Q: The target is a dynein heavy chain tail domain-containing protein from Ixodidae, the hard ticks. The sequence may be one domain of it.
Target sequence: MDDITGLNERLYEIRKAFKLVFCSLKEQKLVWEKCMNDARLHLTAIATLREIQVNCRTAKLAGSELLTRYPDIRQRVVRCVEYELFQEKTKLEFIMKSLKKSQNVFSSSCQQAIKVFEKMSQDINTEDIFYRSEIYPSLADMLEWITCVEQQFSSHFYARELLLEETNFGDDYRADAFIKEWKDDAALMESLNDVFATAKFIMEMT
The binder is an 81-residue minibinder.
Starting binder sequence: MTKNEALKEFLIEVADDVIEEYGDEEDAEELKEIRDLFFELMVNPDGIDKGDDEDDLEYQKKIYASIFKNFMEEEIEEKKK

Co-folded model of the target and the binder:
Amino acid sequence: MDDITGLNERLYEIRKAFKLVFCSLKEQKLVWEKCMNDARLHLTAIATLREIQVNCRTAKLAGSELLTRYPDIRQRVVRCVEYELFQEKTKLEFIMKSLKKSQNVFSSSCQQAIKVFEKMSQDINTEDIFYRSEIYPSLADMLEWITCVEQQFSSHFYARELLLEETNFGDDYRADAFIKEWKDDAALMESLNDVFATAKFIMEMT
Amino acid sequence: MTKNEALKEFLIEVADDVIEEYGDEEDAEELKEIRDLFFELMVNPDGIDKGDDEDDLEYQKKIYASIFKNFMEEEIEEKKK
């Protein structure tokens, strides 16, 4: 095999795999943003349902013959509120499952690109792997960014899983504080913006 | 207008719609009593208004309407038996 032709084919395969990761990254970012915003709505709804639940349990009902006809009305309303709470928690679980599924697809594309790089780079000089121009990042730069972004998504997802596992949405639930922590993804978004700014040059490469 | 006043007006509208759609004239007064009792159960009259975020109020209305409609539809179906 011609050394120059073989090198160009290996570089092409590596860049092709990286392009697929960056396409998958665009989709993962959109799914992440949608899931984080949708979850906020349900986290707020849970706070409202908790307020209703407290009032249902403690409200002093005016004397009425209606209470004689419906002696269990308080218990029935409480059960309706508990059902709605269950529904909101179930919607959060569905959002987390959907986000995990999307993240697994993204992580799979990252692992495939890493495998392609490992296979194709065996005969590529270190100088060519680390070469960068004023316009284009090196192969090493791109591999590092892919790895970093995958780890960032995994870390941020795990943090949300932990938040949900540690809370039972009980008396200490404070929606505003919880949502602030829930939506704290500035480090992830900064990393993505940096990668996307560079990736547009990669996507324009043939 | 306070948050509790807005929620009360909204529940009155929802209940009146349910009464008009499913109730008859003989049941209308009882359904209004159920509405008022439901309001006492769901809305804290001594609540402190902590904010008037329009998005938060709209979400609260949605939740209240869902719970109230489910309860009233159950009662109307029981009366038809």
């Amino acid at each position: 095999m011609d050394d120059i032709t073989g090198l160009n084919e290996r570089l092409y395969e590596i860049r092709k795999a990286f392009k697929l990761v960056f396409c998958s990254l665009k989709e993962q970012k959109l799914v992440w943003e949608k899931c984080m915003n949708d979850a906020r709505l349900h986290l707020t709804a849970i706070a409202t349902l908790r307020e209703i639940q407290v009032n249902c349990r403690t409200a002093k009902l005016a004397g009425s013959e209606l209470l004689t006809r419906y002696p269990d009305i308080r218990q029935r309303v409480v059960r309706c509120v508990e059902y709605e709470l269950f529904q909101e928690k179930t919607k959060l679980e569905f959002i987390m499952k959907s986000l995990k599924k999307s993240q697994n697809v993204f992580s799979s594309s990252c692992q495939q690109a890493i495998k392609v790089f490992e296979k194709m780079s065996q005969d590529i000089n270190t100088e060519d792997i680390f070469y960068r121009s004023e316009i284009y990042p090196s192969l090493a730069d791109m591999l590092e960014w892919i790895t970093c972004v995958e780890q960032q998504f995994s870390s941020h997802f795990y943090a949300r899983e932990l938040l949900l596992e540690e809370t039972n949405f009980g008396d200490d639930y404070r929606a505003d504080a919880f949502i602030k922590e829930w939506k704290d993804d500035a480090a992830l978004m900064e990393s993505l913006n940096d990668v996307f700014a560079t990736a547009k040059f990669i996507m324009e490469m043939t | 207008m306070t948050k509790n006043e807005a929620l009360k007006e909204f529940l009155i509208e929802v209940a009146d719609d349910v009464i008009e759609e499913y109730g008859d004239e003989e049941d209308a007064e009882e359904l209004k009593e159920i509405r008022d009792l439901f309001f006492e159960l769901m809305v804290n009259p001594d609540g402190i208004d902590k904010g008037d975020d329009e998005d938060d109020l709209e979400y609260q209305k949605k939740i209240y309407a869902s719970i109230f409609k489910n309860f009233m539809e159950e009662e109307i179906e029981e009366k038809k038996k």
How does it sit?

A: Two binder helices do most of the work. On helix 2, Leu37 and Leu41 lie against a greasy patch of the target that includes Cys56 and Leu61, Phe38 touches the target's Val77, and Glu30 and Glu33 pair with its Arg69. On helix 3, Ile63, Tyr64, Ile67 and Phe71 line a second strip running from Ala45 to Val81, while Glu74 and Glu75 pair with the target's Arg76. Every rise, fall or lack of change discussed here is a computed estimate, and so are the structures; none of it is measured.

Q: Identify the impact of E30S with E74A on binding strength. One is on helix 2, the other near the end of helix 3.

A: Predicted binding strength is essentially unaffected, so the incumbent stays as it is. Glu30 has a salt bridge to the target's Arg69 and a hydrogen bond to Tyr70; Ser30 keeps only the hydrogen bond. Ala74 loses the salt bridge to Arg76. The likely reason for so little change is that neighbouring acids, Glu33 and Glu75, still offer negative charge to those arginines.

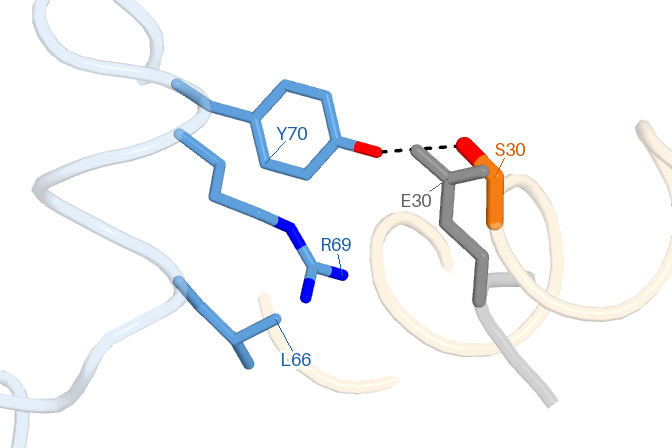
Close-up of E30S, with the target's Leu66, Arg69 and Tyr70. These views use one predicted model apiece and draw its polar contacts as dashes; some don't hold up in repeat predictions, and the text doesn't count them.

Q: Is L37I with D56E something I'd regret ordering, binding-wise? Position 37 is in the greasy patch; 56 is at the start of helix 3.

A: No, the pair is predicted to improve binding, and both substitutions carry forward. Ile37 keeps Leu61, Leu66 and Ile73 but gives up Leu67. Asp56 makes only slight contact with the target, whereas Glu56 reaches its Arg40 in a salt bridge and also lies along Leu41 and Thr44. The longer acid probably helps, though the two changes aren't tested apart.

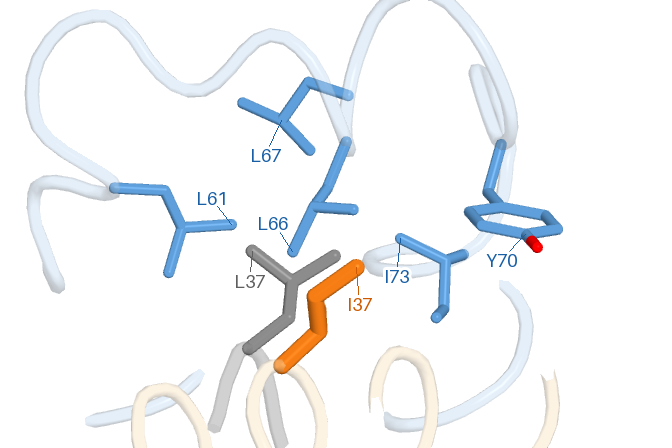
Close-up of L37I, with the target's Leu61, Leu66, Leu67, Tyr70 and Ile73.

Q: Does F38N with L41Q leave the binder holding the target more tightly or more loosely than the incumbent? Both sit on the greasy face of helix 2.

A: Far more loosely, by prediction; the incumbent stands. Phe38 rests on the target's Val77, and Leu41 fills a pocket formed by Cys56, Leu61, Arg74 and Val77. With Asn38 and Gln41, the model can't place the binder reliably, so there are no new contacts to read. The inference is that two polar side chains are a poor match for a nonpolar surface.

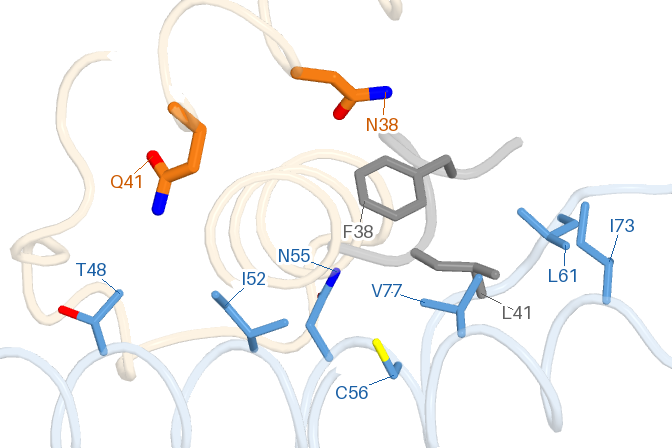
Close-up of F38N and L41Q, laid onto the earlier design's pose, with the target's Thr48, Ile52, Asn55, Cys56, Leu61, Ile73 and Val77.

Q: Rate F38H with Y64H as a modification. This puts a histidine on each helix.

A: Harmful, most likely: predicted binding is worse, and neither is kept. His38 still touches the target's Val77. Tyr64 rests on Thr48 and Ile52, and His64 keeps only Ile52. Elsewhere, the backbone hydrogen bonds from Glu40 and Leu41 to the target's Asn55 disappear, as does the salt bridge from the binder's Asp53 to Arg40. Histidine's smaller, more polar ring may suit these spots less well, but the pair can't say which position matters more.

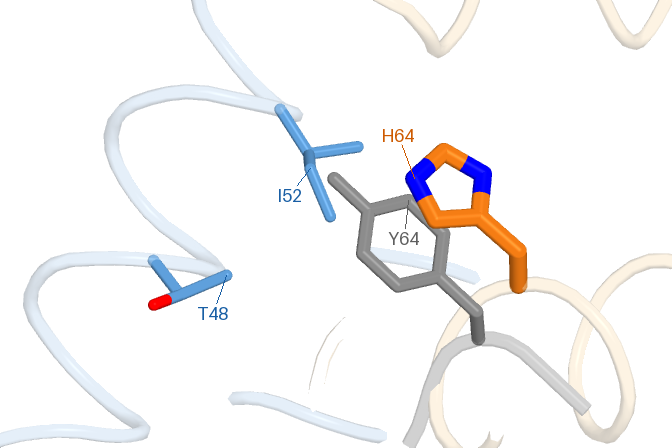
Close-up of Y64H, with the target's Thr48 and Ile52.

Q: Judge N70Y with E74M, both on helix 3: does binding to the target drop?

A: No, it is predicted to hold steady, and the incumbent is unchanged. Asn70 only grazes the target's Cys80, Tyr83 and Glu84; Tyr70 settles against Cys80. Met74 has as little to do as Glu74 did. Glu33 loses its salt bridge to the target's Arg69, which may offset the new contact.

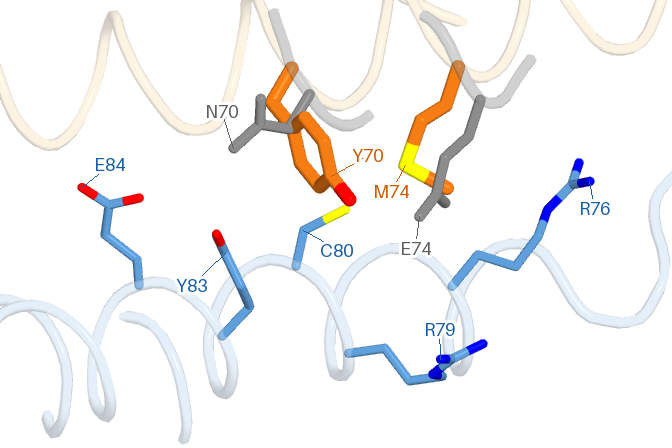
Close-up of N70Y and E74M, with the target's Arg76, Arg79, Cys80, Tyr83 and Glu84.

Q: What impact do I67V and E75I have on binding strength? Both are on helix 3, 67 mid-helix and 75 near the target's Arg76.

A: Predicted binding strength increases, and both join the incumbent. Val67 keeps all of Ile67's neighbours: the target's Cys80, Val81 and Glu84. Ile75 gives up Glu75's salt bridge with Arg76 and lies against that arginine instead. The contacts don't explain the gain, and the pair leaves its source open.

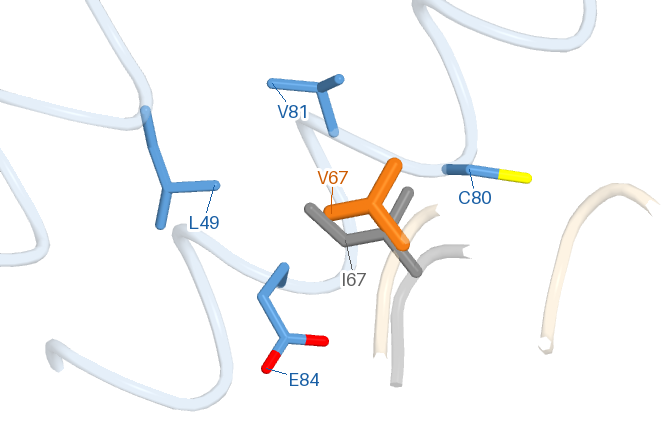
Close-up of I67V, with the target's Leu49, Cys80, Val81 and Glu84.

Q: Would I regret ordering E30L with Y64W? One swaps an acid for a greasy side chain, the other enlarges an aromatic.

A: Probably; binding is predicted to get far worse, so both are dropped. Glu30 pairs with the target's Arg69 and lies on Leu66, while Leu30 scarcely meets either. Trp64 keeps Ile52 but loses Thr48. Leucine can't answer arginine's charge, which is a plausible part of the loss, but the tryptophan may contribute as much.

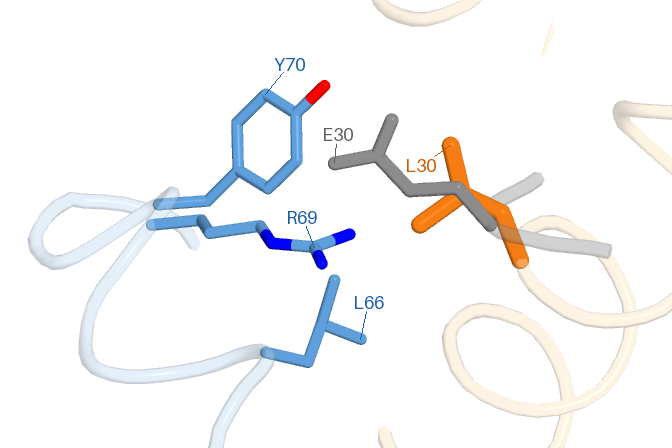
Close-up of E30L, with the target's Leu66, Arg69 and Tyr70.

Q: More tightly or more loosely than the incumbent: the variant with L41F and F71Y? Each lies in a nonpolar stretch of the interface.

A: Neither; it is predicted to bind about as well, and the incumbent stays. Phe41 adds the target's Ala59 and Ile73 to Leu41's neighbours but loses a backbone-to-backbone hydrogen bond with Cys56. Tyr71 touches the same Ile73, Arg76 and Val77 as Phe71. A larger nonpolar group at 41 seems to gain about as much as it costs.

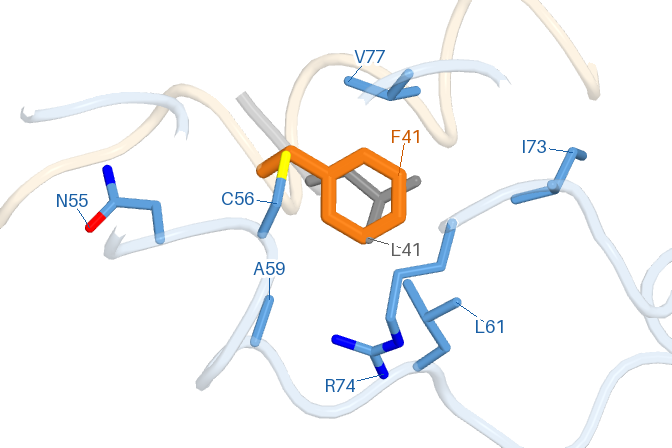
Close-up of L41F, with the target's Asn55, Cys56, Ala59, Leu61, Ile73, Arg74 and Val77.

Q: Rate D55E with N70R, at opposite ends of helix 3's contact face.

A: Beneficial, most likely: predicted binding improves, and both are carried forward. Asp55 only brushes the target's Leu41; Glu55 lies against it and forms a salt bridge with Arg40. Asn70 had little contact, but Arg70 pairs with Glu84 and rests on Cys80 and Tyr83. Both new side chains are longer and meet an opposite charge, a likely reason for the gain, though their shares are unknown.

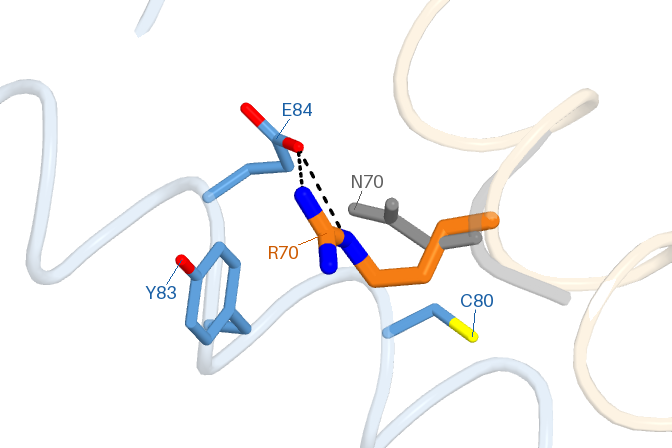
Close-up of N70R, with the target's Cys80, Tyr83 and Glu84.

Q: Judge E40Q with S66K: does binding drop? Position 40 is late in helix 2, and 66 is in the middle of helix 3.

A: No, it is predicted to hold steady, and neither is adopted. Gln40 lies on the target's Leu61, with its backbone hydrogen-bonded to Asn55. Lys66 meets Glu84 but also comes near Lys91, which has the same charge. That attraction and repulsion may roughly cancel.

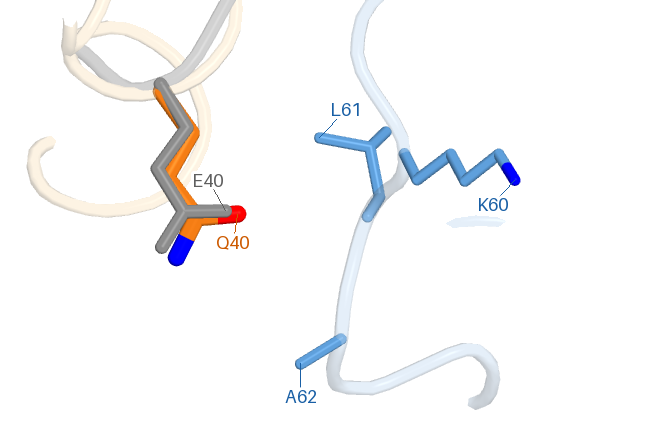
Close-up of E40Q, with the target's Lys60, Leu61 and Ala62.

Q: Identify the impact of Y64S with E74Q, both on helix 3.

A: Predicted binding strength decreases; the incumbent remains. Tyr64 covers the target's Thr48 and Ile52, and Ser64 hardly reaches them. Gln74 has no lasting contact, but Glu74 had little to lose. The missing aromatic bulk is the likelier cause, though the pair doesn't prove it.

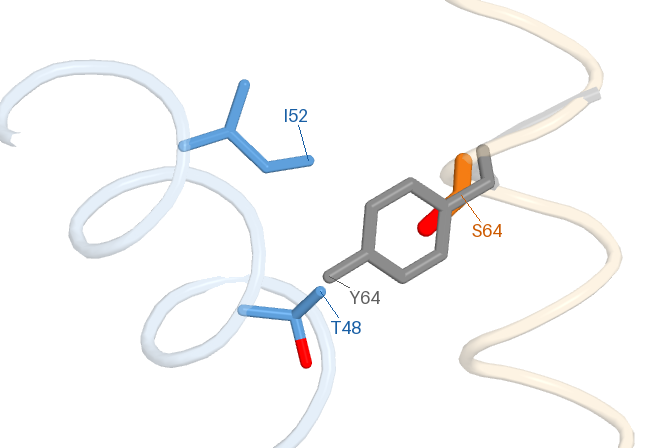
Close-up of Y64S, with the target's Thr48 and Ile52.

Q: Is E56F with V67L one to regret? It puts a ring where an acid sits and lengthens a small side chain, both on helix 3.

A: Probably; binding is predicted to get worse, and neither is kept. Glu56 forms salt bridges with the target's Arg40 and Lys183. Phe56 has neither and rests on Thr44. Leu67 still touches Glu84, as Val67 did. Losing a negative charge between two positive residues is a reasonable explanation, but Leu67 isn't cleared.

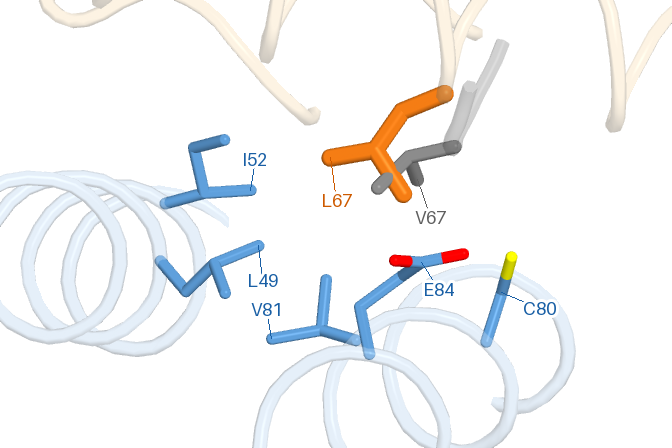
Close-up of V67L, with the target's Leu49, Ile52, Cys80, Val81 and Glu84.

Q: With K61L and S66K on helix 3, is the hold on the target tighter or looser than the incumbent's?

A: Neither; predicted binding is about the same, and the incumbent stays. Position 61 has no stable contact with the target as either lysine or leucine. Lys66 again touches Glu84 while sitting near the like-charged Lys91, so there is little net gain to expect.

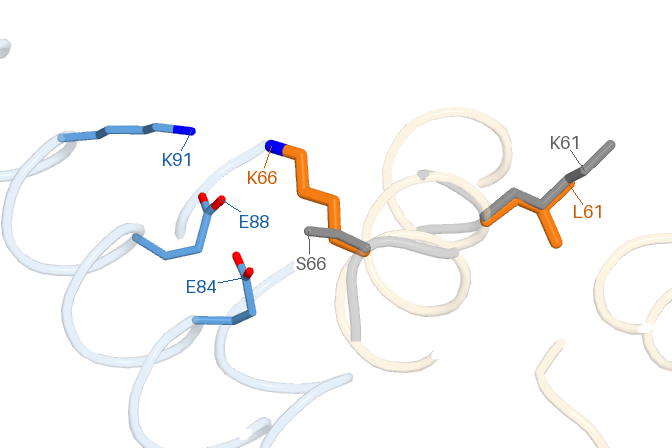
Close-up of K61L and S66K, with the target's Glu84, Glu88 and Lys91.

Q: Rate E30D with K79R, which keep the charge at both positions.

A: Neutral, most likely: predicted binding doesn't shift, and neither is adopted. Asp30 keeps the salt bridge to the target's Arg69 but loses touch with Leu66, as might be expected of a shorter side chain. Arg79 hydrogen-bonds to Tyr70, yet sits close to Arg69, another positive charge.

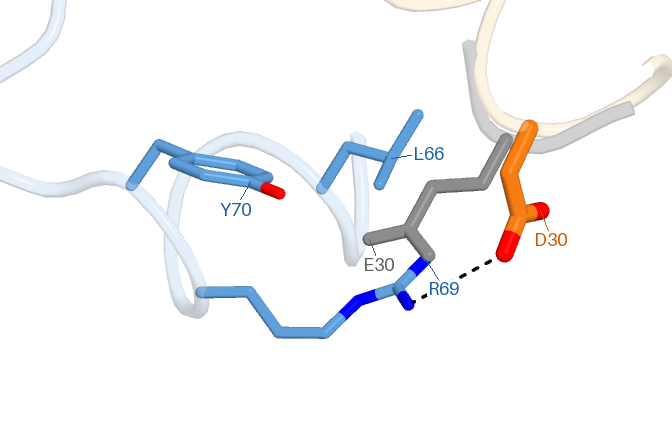
Close-up of E30D, with the target's Leu66, Arg69 and Tyr70.

Q: Judge E56D with E74Q: does binding drop? Position 56 faces the target's Arg40 and Lys183.

A: Yes, it is predicted to drop, so the incumbent keeps both glutamates. Asp56 still pairs with Arg40 but loses the salt bridge to Lys183. Gln74 makes as little contact as Glu74. The shorter reach at 56 is the likely problem, though E74Q can't be ruled out.

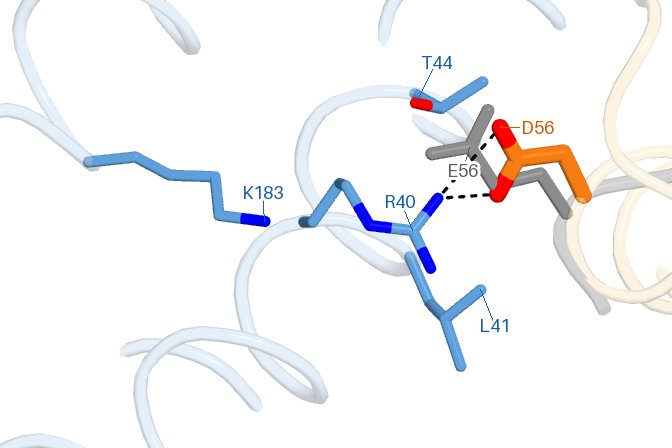
Close-up of E56D, with the target's Arg40, Leu41, Thr44 and Lys183.

Q: What impact do I34F and F38L have on binding strength? They are one turn apart on helix 2.

A: Predicted binding strength increases, and both are carried forward. Phe34 keeps Ile34's contacts with the target's Leu66 and Tyr70 and adds Ile73. Leu38 still rests on Val77. The broader nonpolar contact at 34 may account for the gain, but the two aren't separated.

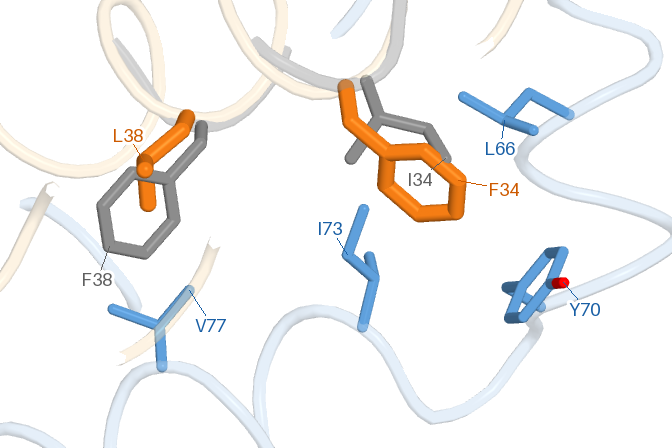
Close-up of I34F and F38L, with the target's Leu66, Tyr70, Ile73 and Val77.

Q: Would N44D with I63T be a regret? Position 44 is in the loop after helix 2, and 63 is on helix 3.

A: Not really; binding is predicted to be unchanged, and the incumbent stays. Asp44 touches the target's Asn55 only lightly, much as Asn44 did. Thr63 keeps Ala45, Thr48 and Leu49 but loses Glu88. Backbone hydrogen bonds to Asn55 shift from Glu40 and Leu41 to Met42. The contacts give no clear reason for the even result.

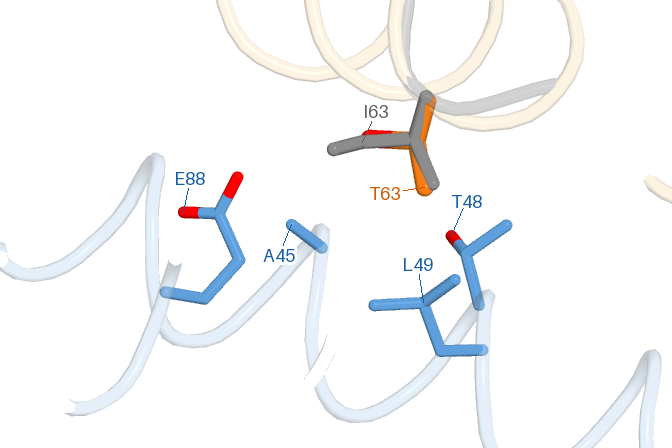
Close-up of I63T, with the target's Ala45, Thr48, Leu49 and Glu88.

Q: Which design is best overall?

A: The incumbent carrying L37I, D56E, I67V, E75I, D55E, N70R, I34F and F38L. It is predicted to bind far better than the starting design.
Best binder sequence: MTKNEALKEFLIEVADDVIEEYGDEEDAEELKEFRDILFELMVNPDGIDKGDDEEELEYQKKIYASVFKRFMEEIIEEKKK

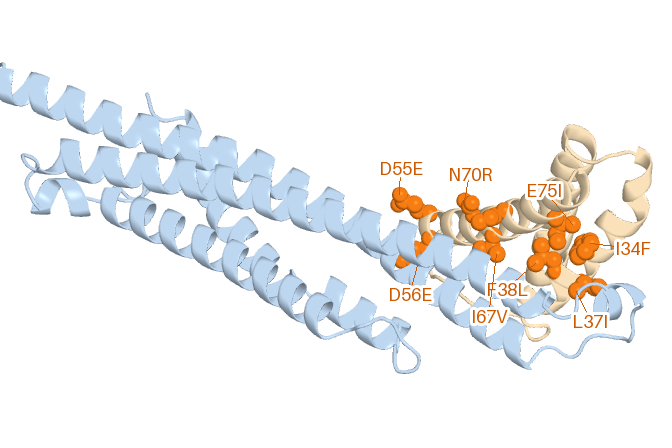
The whole final complex, with the target in pale blue, the binder in pale orange and the side chains that differ from the start as orange spheres.

Q: What does this target want from a binder?

A: The predictions favor a nonpolar face on helix 2: Phe34, Ile37, Leu38 and Leu41 against the target's Leu61, Leu66, Ile73 and Val77. Phenylalanine is tolerated at 41, but polar replacements at 38 and 41 together are best avoided. On helix 3, they favor keeping Tyr64: histidine, tryptophan and serine all appear only in losing pairs. Val67 and Phe71 complete that strip, and tyrosine also passes at 71.

Charge matters at the edges. Glu55 and Glu56 suit the target's Arg40, and Glu56 also reaches Lys183; at 56, both aspartate and phenylalanine fall in losing pairs. Arg70 suits Glu84. Position 30, facing Arg69, accepts glutamate, aspartate or serine, while leucine appears only in a pair that does far worse. Not every salt bridge is essential, since Ile75 replaces one in a winning pair. Positions 61 and 66 offer little: leucine at 61 and lysine at 66 change nothing overall. Because every step changes two residues, these preferences are strongest where several steps agree, as at 56 and 64, and more tentative elsewhere.